# Side-chain replacements in a nanobody against a helix-turn-helix domain protein

The target is a helix-turn-helix domain protein from Acidobacteriaceae: MNLSSVGIPSNTNGQDASVNQSYSLPRDISSRFGRRLRELRQSRNLTQLAMAEQFGIDRSFISDVECGRKSISLPTLEVMALGFKLSLSDILRGI

The starting binder is a nanobody: DVQLQASGGGSVQAGGSLRLSCVASQNISDFLALGWYRQVPGSQRERVALINRASIKYAGSVEGRFTISRDNAKNSIYLQMNNLKPEDSAVYYCRASNTGLYWGQGTQVTVSS

This is the structural model for those sequences.
């Protein structure tokens, strides 16, 4: 395995941008859940604001979670699962 | 059909207390979120307090002075308002949400200095 060819996932702080990476690392769990959440919300024709109002969760928090910038707690995941009428296993499906 | 009946408003002097009550026509455990909002004429209705299964949240201006609570057996939510200030004067509304948003009628709170 050639670990030196696995790119630095992002250039957050002065990393060698010349490293050629033909592989992409798997997205982290926060990014993967964020995509799942966006899909669930959009499939129900909910804006972030409408979801915020219905679920009692800040809209900015929903945006941050969808973009992978924040993780969620299990109690918050339960609120989302209840709001989408899904089990905890179903809300995490495909992650 | 969801109905919310708010009560407990009134007039008090600054530093006083009031307790608002809101009775729901259906089991309040069926909602995702329950809250209190307030509105002064000419302004948007603002969130004062919100409760769901994960958290309780307050507007910064009332934190430490107001307490939201619920009593599932009585299908009721409450707002205990302590150390009231003139800027707390508003019409207060309870709200419940799931796939819909349901509002109680307003109850006036007036705080004189």
């Amino acid at each position: 395995m050639n670990l030196s060819s696995v790119g630095i996932p992002s250039n957050t702080n002065g990393q060698d941008a010349s490293v050629n990476q033909s592989y992409s690392l798997p997205r982290d769990i926060s990014s993967r859940f964020g995509r799942r959440l966006r899909e669930l919300r959009q499939s129900r024709n909910l804006t972030q604001l409408a979801m915020a109002e219905q679920f009692g969760i800040d809209r900015s928090f929903i945006s941050d979670v969808e973009c992978g910038r924040k993780s969620i707690s299990l109690p918050t995941l339960e609120v989302m699962a209840l709001g989408f009428k899904l089990s905890l296993s179903d809300i995490l499906r495909g992650i | 059909d969801v109905q919310l009946q708010a009560s407990g408003g009134g007039s008090v002097q600054a530093g006083g207390s009031l307790r608002l009550s809101c009775v729901a026509s259906q089991n309040i455990s069926d909602f995702l979120a329950l809250g209190w909002y307030r509105q002064v004429p000419g302004s948007q209705r603002e969130r004062v307090a919100l409760i769901n299964r994960a958290s309780i949240k307050y507007a910064g201006s009332v934190e430490g002075r107001f307490t939201i609570s619920r009593d599932n057996a009585k299908n009721s939510i409450y707002l205990q308002m302590n150390n009231l200030k003139p800027e707390d004067s508003a019409v207060y509304y309870c709200r419940a949400s799931n796939t819909g948003l349901y509002w109680g009628q307003g109850t006036q709170v007036t705080v004189s200095s």

Numbering is sequential along each chain, not by an antibody scheme. The target site combines helical residues, including E53, Q54, F55, P75, V79, L82 and G83, with a loop carrying G56, I57 and D58. It offers hydrophobic surface, acidic side chains and exposed backbone. Of the nanobody's binding loops, CDR1 lies against target F55 and L82, CDR2 reaches from D58 to P75 and L82, and CDR3 meets E53 and Q54.

Every structure here, and every gain, loss or tie, is computed rather than measured.

## Trial 1: L50M and L101K

Binder L50, in CDR2, rests on target G56, and binder L101, in CDR3, on target E53 and Q54. The modeled complex suggests that these replacements loosen binding relative to the start. Methionine keeps the G56 contact, but lysine finds no steady partner, so lost CDR3 packing may contribute.

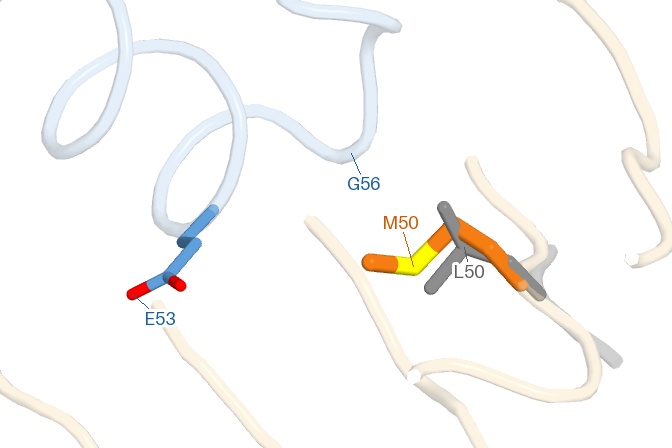
L50M is shown near target E53 and G56, with the old side chain gray, the new one orange and target residues blue. These views use one predicted model apiece and draw its polar contacts as dashes; the text counts only contacts that most of the models share.

## Trial 2: L32A and A54G

In CDR1, binder L32 touches target Q54, F55, L82 and G83; in CDR2, binder A54 touches target P75 and T76. This variant is predicted to perform far worse than the running best. No reliable pose emerges, so thinner packing in both loops is only a possible explanation.

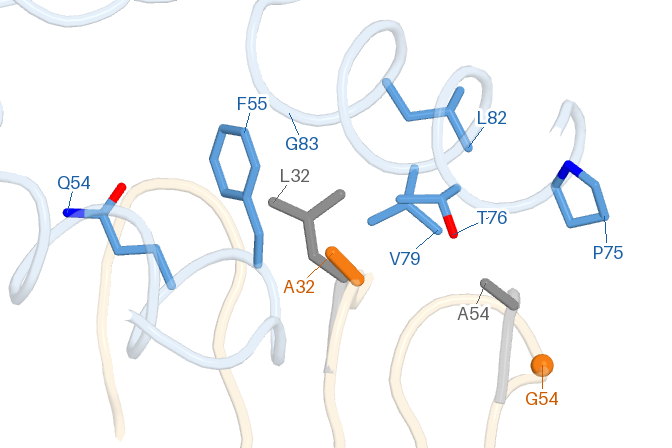
L32A and A54G are laid onto the earlier pose near target F55, P75, T76 and L82.

## Trial 3: R53E and N98D

Binder R53, in CDR2, leans on target L82, while binder N98, in CDR3, grazes target Q54. Edited this way, the binder is expected to bind much less strongly. The glutamate only brushes target V79, and the aspartate remains marginal at Q54. Added negative charge probably suits this acidic site poorly.

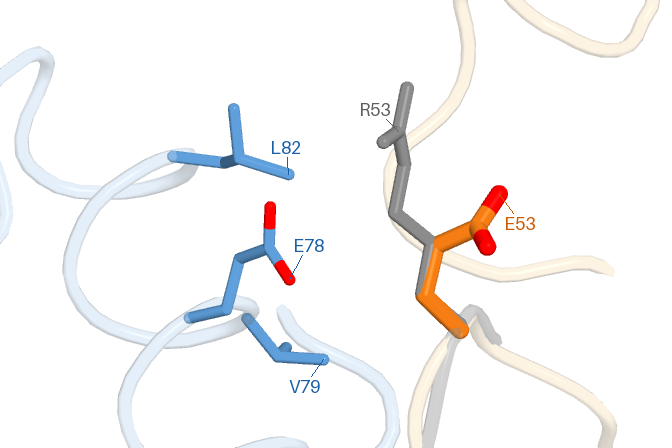
R53E is shown with target E78, V79 and L82.

## Trial 4: N52P and L101V

Binder N52, in CDR2, hydrogen-bonds to the backbone of target F55 and G56, and binder L101 contacts target E53 and Q54. Taken together, the replacements appear to disfavor binding strongly in the model. The pose is uncertain, but proline cannot donate asparagine's hydrogen bonds, which is one likely cost.

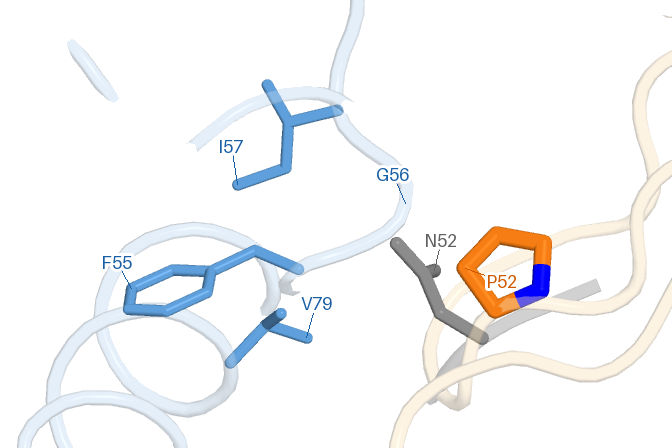
N52P is shown with target F55, G56, I57 and V79.

## Trial 5: A33G and T99P

Binder A33, in CDR1, skims target Q54, F55 and G56, and the backbone of binder T99, in CDR3, hydrogen-bonds to target Q54. As a result of these replacements, much predicted affinity is lost. The binder cannot be placed confidently. Glycine frees the backbone, while proline restricts it and removes its amide hydrogen, so either could disturb a loop.

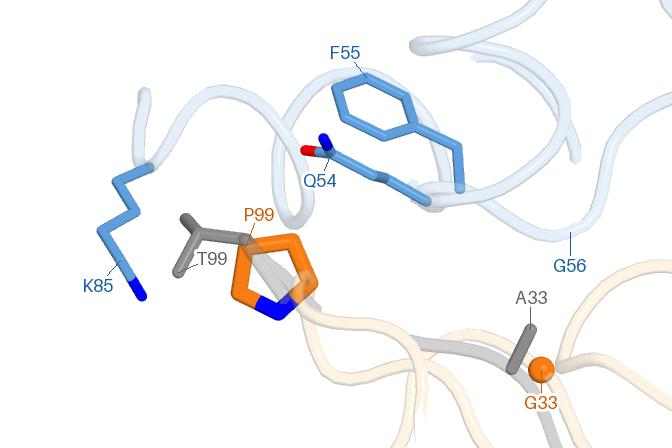
T99P and A33G are shown with target Q54, F55, G56 and K85.

## Trial 6: L50Y and N98L

Binder L50 covers target G56, and binder N98 hardly reaches target Q54. Introduced into the binder, the pair severely compromises computed affinity. Tyrosine contacts target G56 and I57 and hydrogen-bonds to D58, and the leucine's backbone bonds to Q54. However, binder S97 and T99 lose their bonds to target E53 and Q54, respectively, which may outweigh the additions.

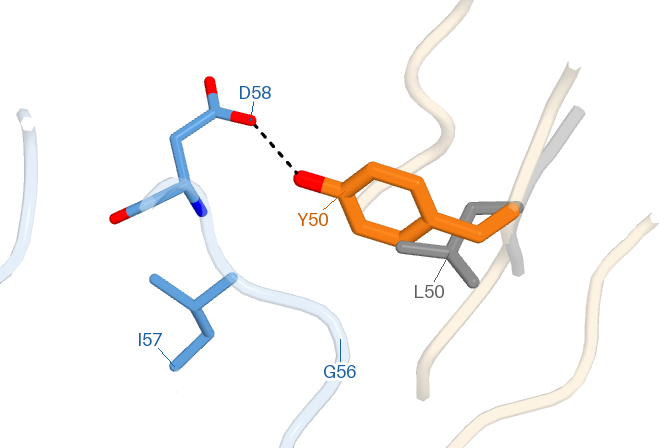
L50Y is shown with target G56, I57 and D58.

## Trial 7: A33R and A54Y

Binder A33 lightly touches target Q54 through G56, and binder A54 sits against target P75 and T76. The modeled complex suggests much looser binding than for the running best. Arginine forms a salt bridge with target E53, and tyrosine meets P75, E78 and V79. Yet the pose shifts, breaking the salt bridge from binder framework R47 to target D58 and the bond from binder N52 to target F55. The added bulk probably displaces the binder.

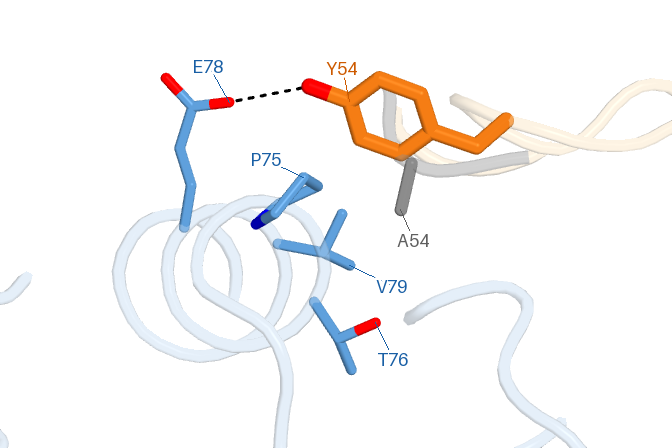
A54Y is shown with target P75, T76, E78 and V79.

## Trial 8: T99V and L101F

Binder T99 bonds through its backbone to target Q54, and binder L101 lies against target E53 and Q54. Against the target, this variant is predicted to perform far worse than the running best. Phenylalanine preserves the packing, but valine loses the backbone bond, and binder S97 releases target E53. A weakened hydrogen-bond network in CDR3 is a plausible cause.

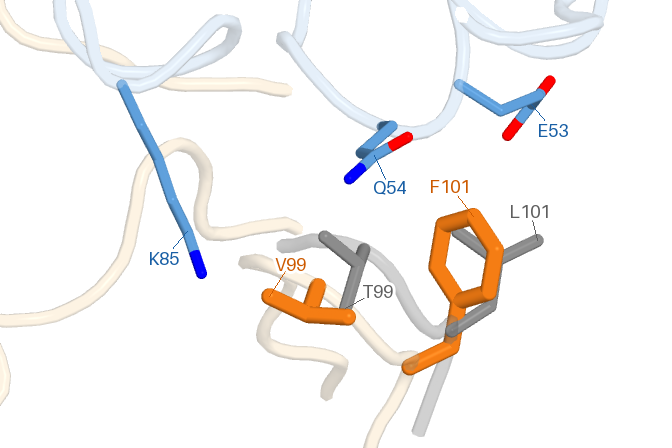
L101F and T99V are shown with target E53, Q54 and K85.

## Trial 9: L32K and A33L

Binder L32 contacts the target patch around F55 and L82, while binder A33 grazes target Q54 through G56. With these replacements, the binder is expected to bind far less strongly. There is no dependable pose to inspect. Charge against a hydrophobic patch and crowding next door could both contribute.

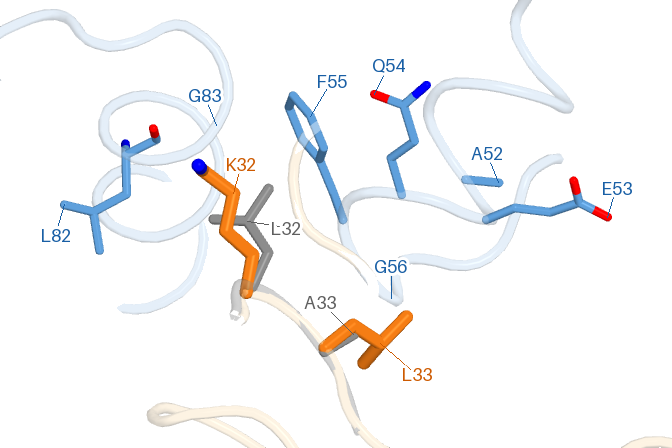
L32K and A33L are laid onto the earlier pose near target Q54, F55, G56 and L82.

## Trial 10: S55G and T99S

Binder S55, in CDR2, has no steady target contact, and binder T99 makes its backbone bond to target Q54. Taken together, the replacements appear to favor binding in the model, and both enter the running best. Serine keeps the bond and glycine still has no partner, so the contacts do not explain the gain.

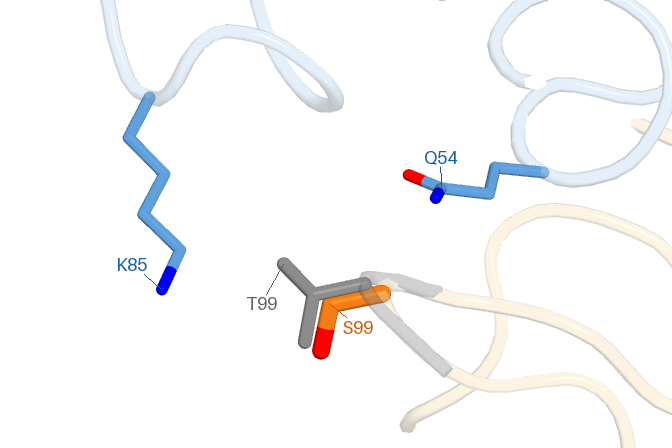
T99S is shown with target Q54 and K85.

## Trial 11: R53M and K57H

In CDR2, binder R53 rests on target L82 and binder K57 forms a salt bridge with target D58. As a result of the pair, predicted affinity falls sharply. Methionine retains the L82 contact, but histidine makes no steady contact, and binder A54 leaves target T76. The missing salt bridge is a likely contributor.

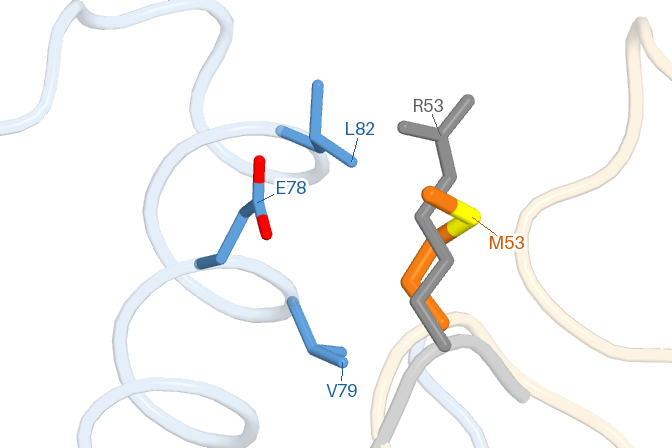
R53M is shown with target E78, V79 and L82.

## Trial 12: L50I and S99I

Binder L50 touches target G56, and the backbone of binder S99 bonds to target Q54. Introduced together, the isoleucines compromise computed affinity. Both interactions survive, and binder I99 adds packing against target K85, so the contacts leave the decline unexplained.

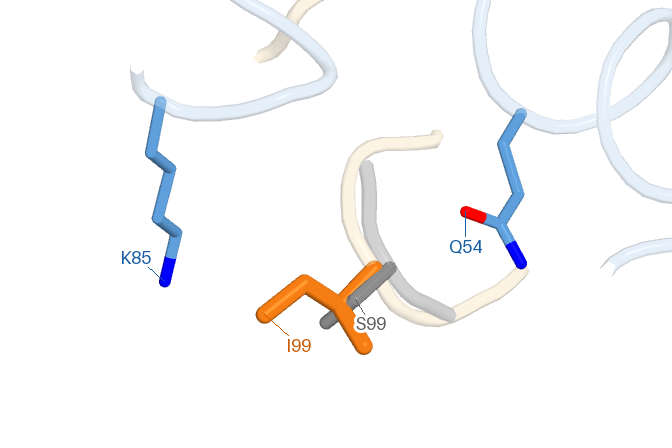
S99I is shown with target Q54 and K85.

## Trial 13: L32Y and S99T

Binder L32 now contacts target F55, L82 and G83, while binder S99 bonds to target Q54. The modeled complex suggests that the pair greatly loosens binding. Tyrosine adds contact with Q54 and threonine keeps the backbone bond, but binder A54 loses target T76. The larger ring may alter how the binder sits, though its effect is not isolated.

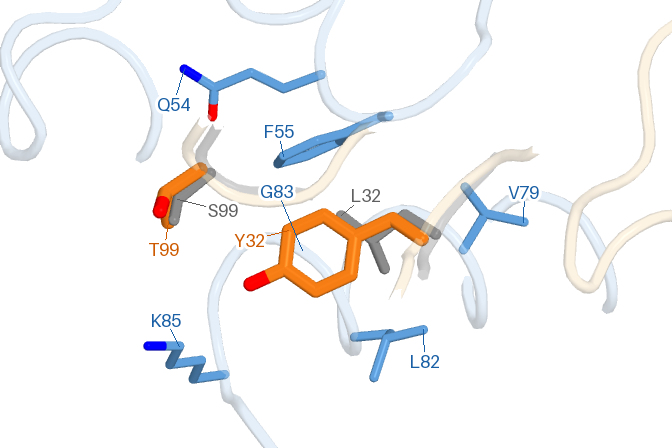
L32Y and S99T are shown with target Q54, F55, L82, G83 and K85.

## Trial 14: L32A and L50V

Binder L32 lies on target F55, L82 and G83, and binder L50 on target G56. This variant is predicted to perform better than the running best, and it takes over. Alanine still meets F55 and L82, while valine only grazes G56. Binder A33 now contacts target F55, binder R53 reaches target E78, and binder framework Y37 hydrogen-bonds to target E53. Some contacts go, including binder R47's salt bridge.

Smaller side chains may let neighboring residues settle against the target. L32A also appears in trial 2, so its value seems to depend on the replacements that accompany it.

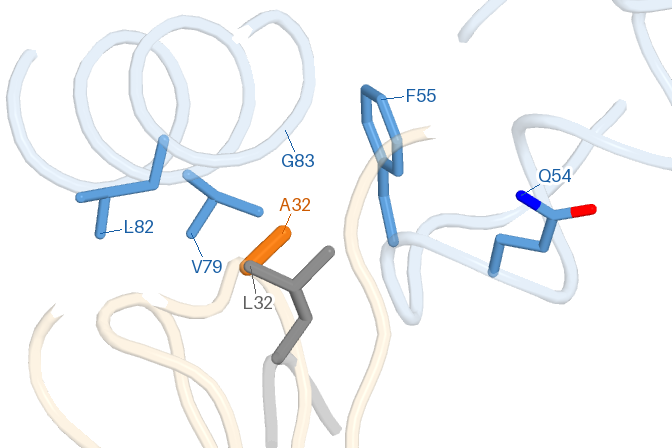
L32A is shown with target Q54, F55, V79, L82 and G83.

## Trial 15: K57Q and R95K

Binder K57 bonds to the backbone of target G56 and pairs with D58. Binder R95, in CDR3, both bonds to the backbone of target E53 and pairs with its charge. Edited this way, the binder is expected to bind less strongly. The bonds to backbone persist, but both salt bridges vanish, as does binder Y37's bond to target E53. Charge pairing probably matters, and lysine does not reproduce arginine's here.

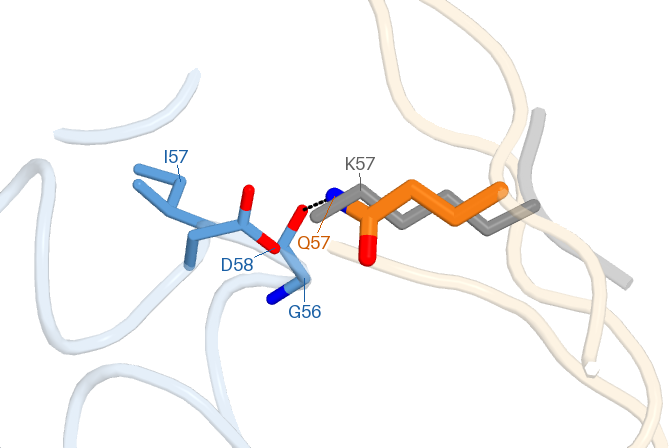
K57Q is shown with target G56, I57 and D58.

## Trial 16: D30S and A33Y

In CDR1, binder D30 brushes target L82 and binder A33 sits against target F55. Taken together, the replacements appear to disfavor binding strongly in the model. No trustworthy pose results, perhaps because tyrosine cannot fit where alanine does.

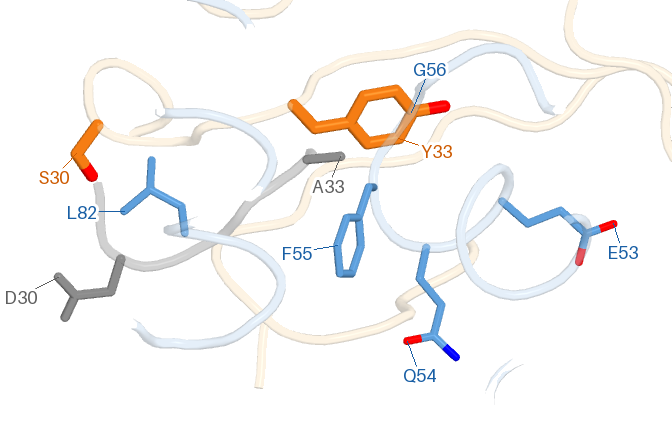
A33Y and D30S are shown with target Q54, F55, G56 and L82.

## Trial 17: V50L and L101Q

Binder V50 scarcely reaches target G56, and binder L101 rests on target Q54. As a result of these replacements, predicted affinity is gained, and both are carried forward. The restored leucine covers G56 again. Glutamine keeps the Q54 packing and adds a hydrogen bond, while binder S99 gains a bond to the backbone of target G83. Fuller packing and a polar partner for Q54 may both help.

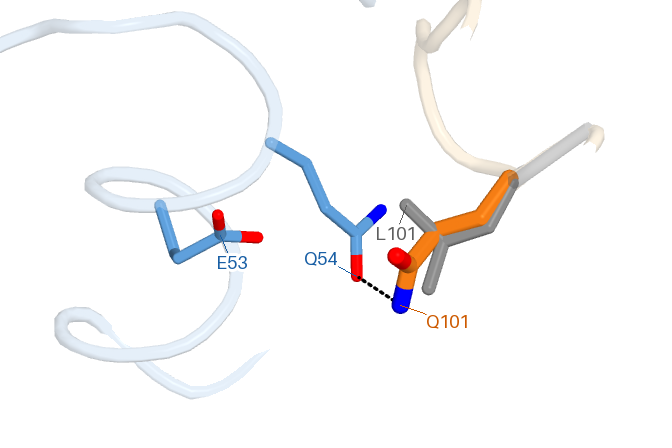
L101Q is shown with target E53 and Q54.

## Trial 18: A33P and A54P

Binder A33 touches target F55, and binder A54 touches target P75. Introduced into the binder, the prolines severely compromise computed affinity. The pose is unresolved; their rigid rings may distort CDR1, CDR2 or both.

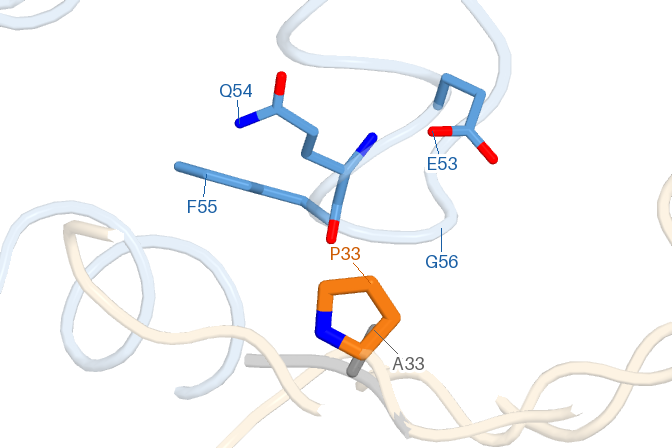
A33P is laid onto the earlier pose near target E53, Q54, F55 and G56.

## Trial 19: N98G and S99T

Binder N98 and S99 both bond through their backbones to target Q54. The asparagine also touches target G83, while the serine hydrogen-bonds to G83 and contacts target R44. The modeled complex suggests essentially unchanged binding, and the running best stays. Threonine keeps serine's contacts and glycine keeps the Q54 bond, suggesting that the backbone does much of the work here.

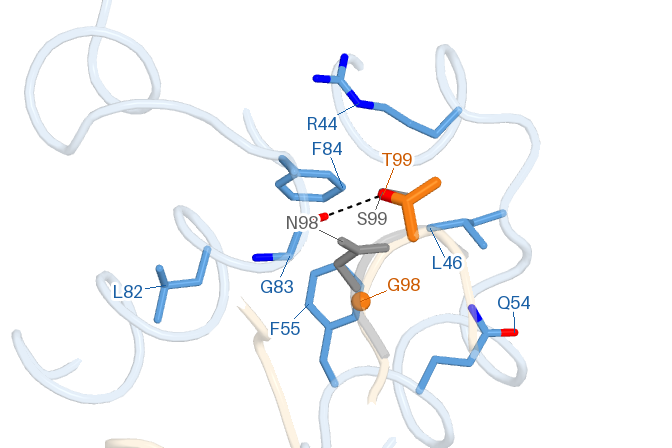
S99T and N98G are shown with target R44, Q54 and G83.

## The design with L32A, S55G, T99S and L101Q

The best design overall comes from trial 17: DVQLQASGGGSVQAGGSLRLSCVASQNISDFAALGWYRQVPGSQRERVALINRAGIKYAGSVEGRFTISRDNAKNSIYLQMNNLKPEDSAVYYCRASNSGQYWGQGTQVTVSS

It is predicted to bind far better than the start, and its position 50 is back to the original leucine.

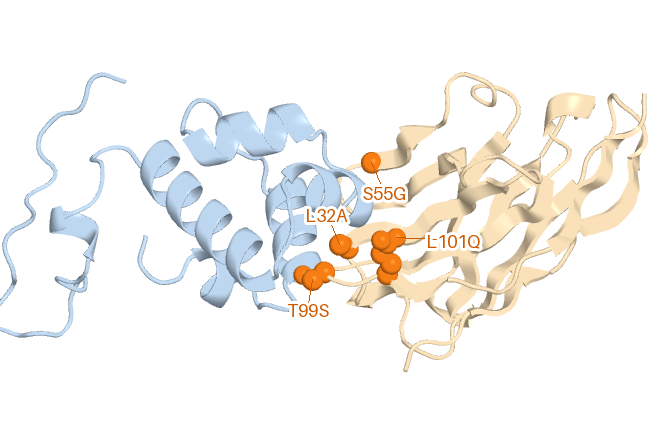
The whole final complex shows the target in pale blue, the binder in pale orange and side chains that differ from the start as orange spheres.

## What this target wants from a binder

The predictions favor small binder residues against the target's hydrophobic surface: alanines at 32 and 33 against target F55, and alanine at 54 against target P75. Binder L50 covers target G56, while binder N52 bonds to the nearby backbone. They also favor positive partners for the acids, with binder R53, K57 and R95 meeting target E78, D58 and E53, respectively. Binder Y37 adds a hydrogen bond to that last glutamate.

In CDR3, the favored arrangement surrounds target Q54 with hydrogen bonds from binder 97, 98, 99 and 101, using a small hydroxyl side chain at 99 and glutamine at 101.

Because the replacements come in pairs, individual preferences remain inferences. Still, the predictions disfavor designs with bulk at binder 33 or 54, lysine or tyrosine at 32, proline in the contacting loops, hydrophobic branching at 99, added acids or lost salt bridges. Extra contacts alone do not ensure tighter predicted binding, especially when existing hydrogen bonds are given up.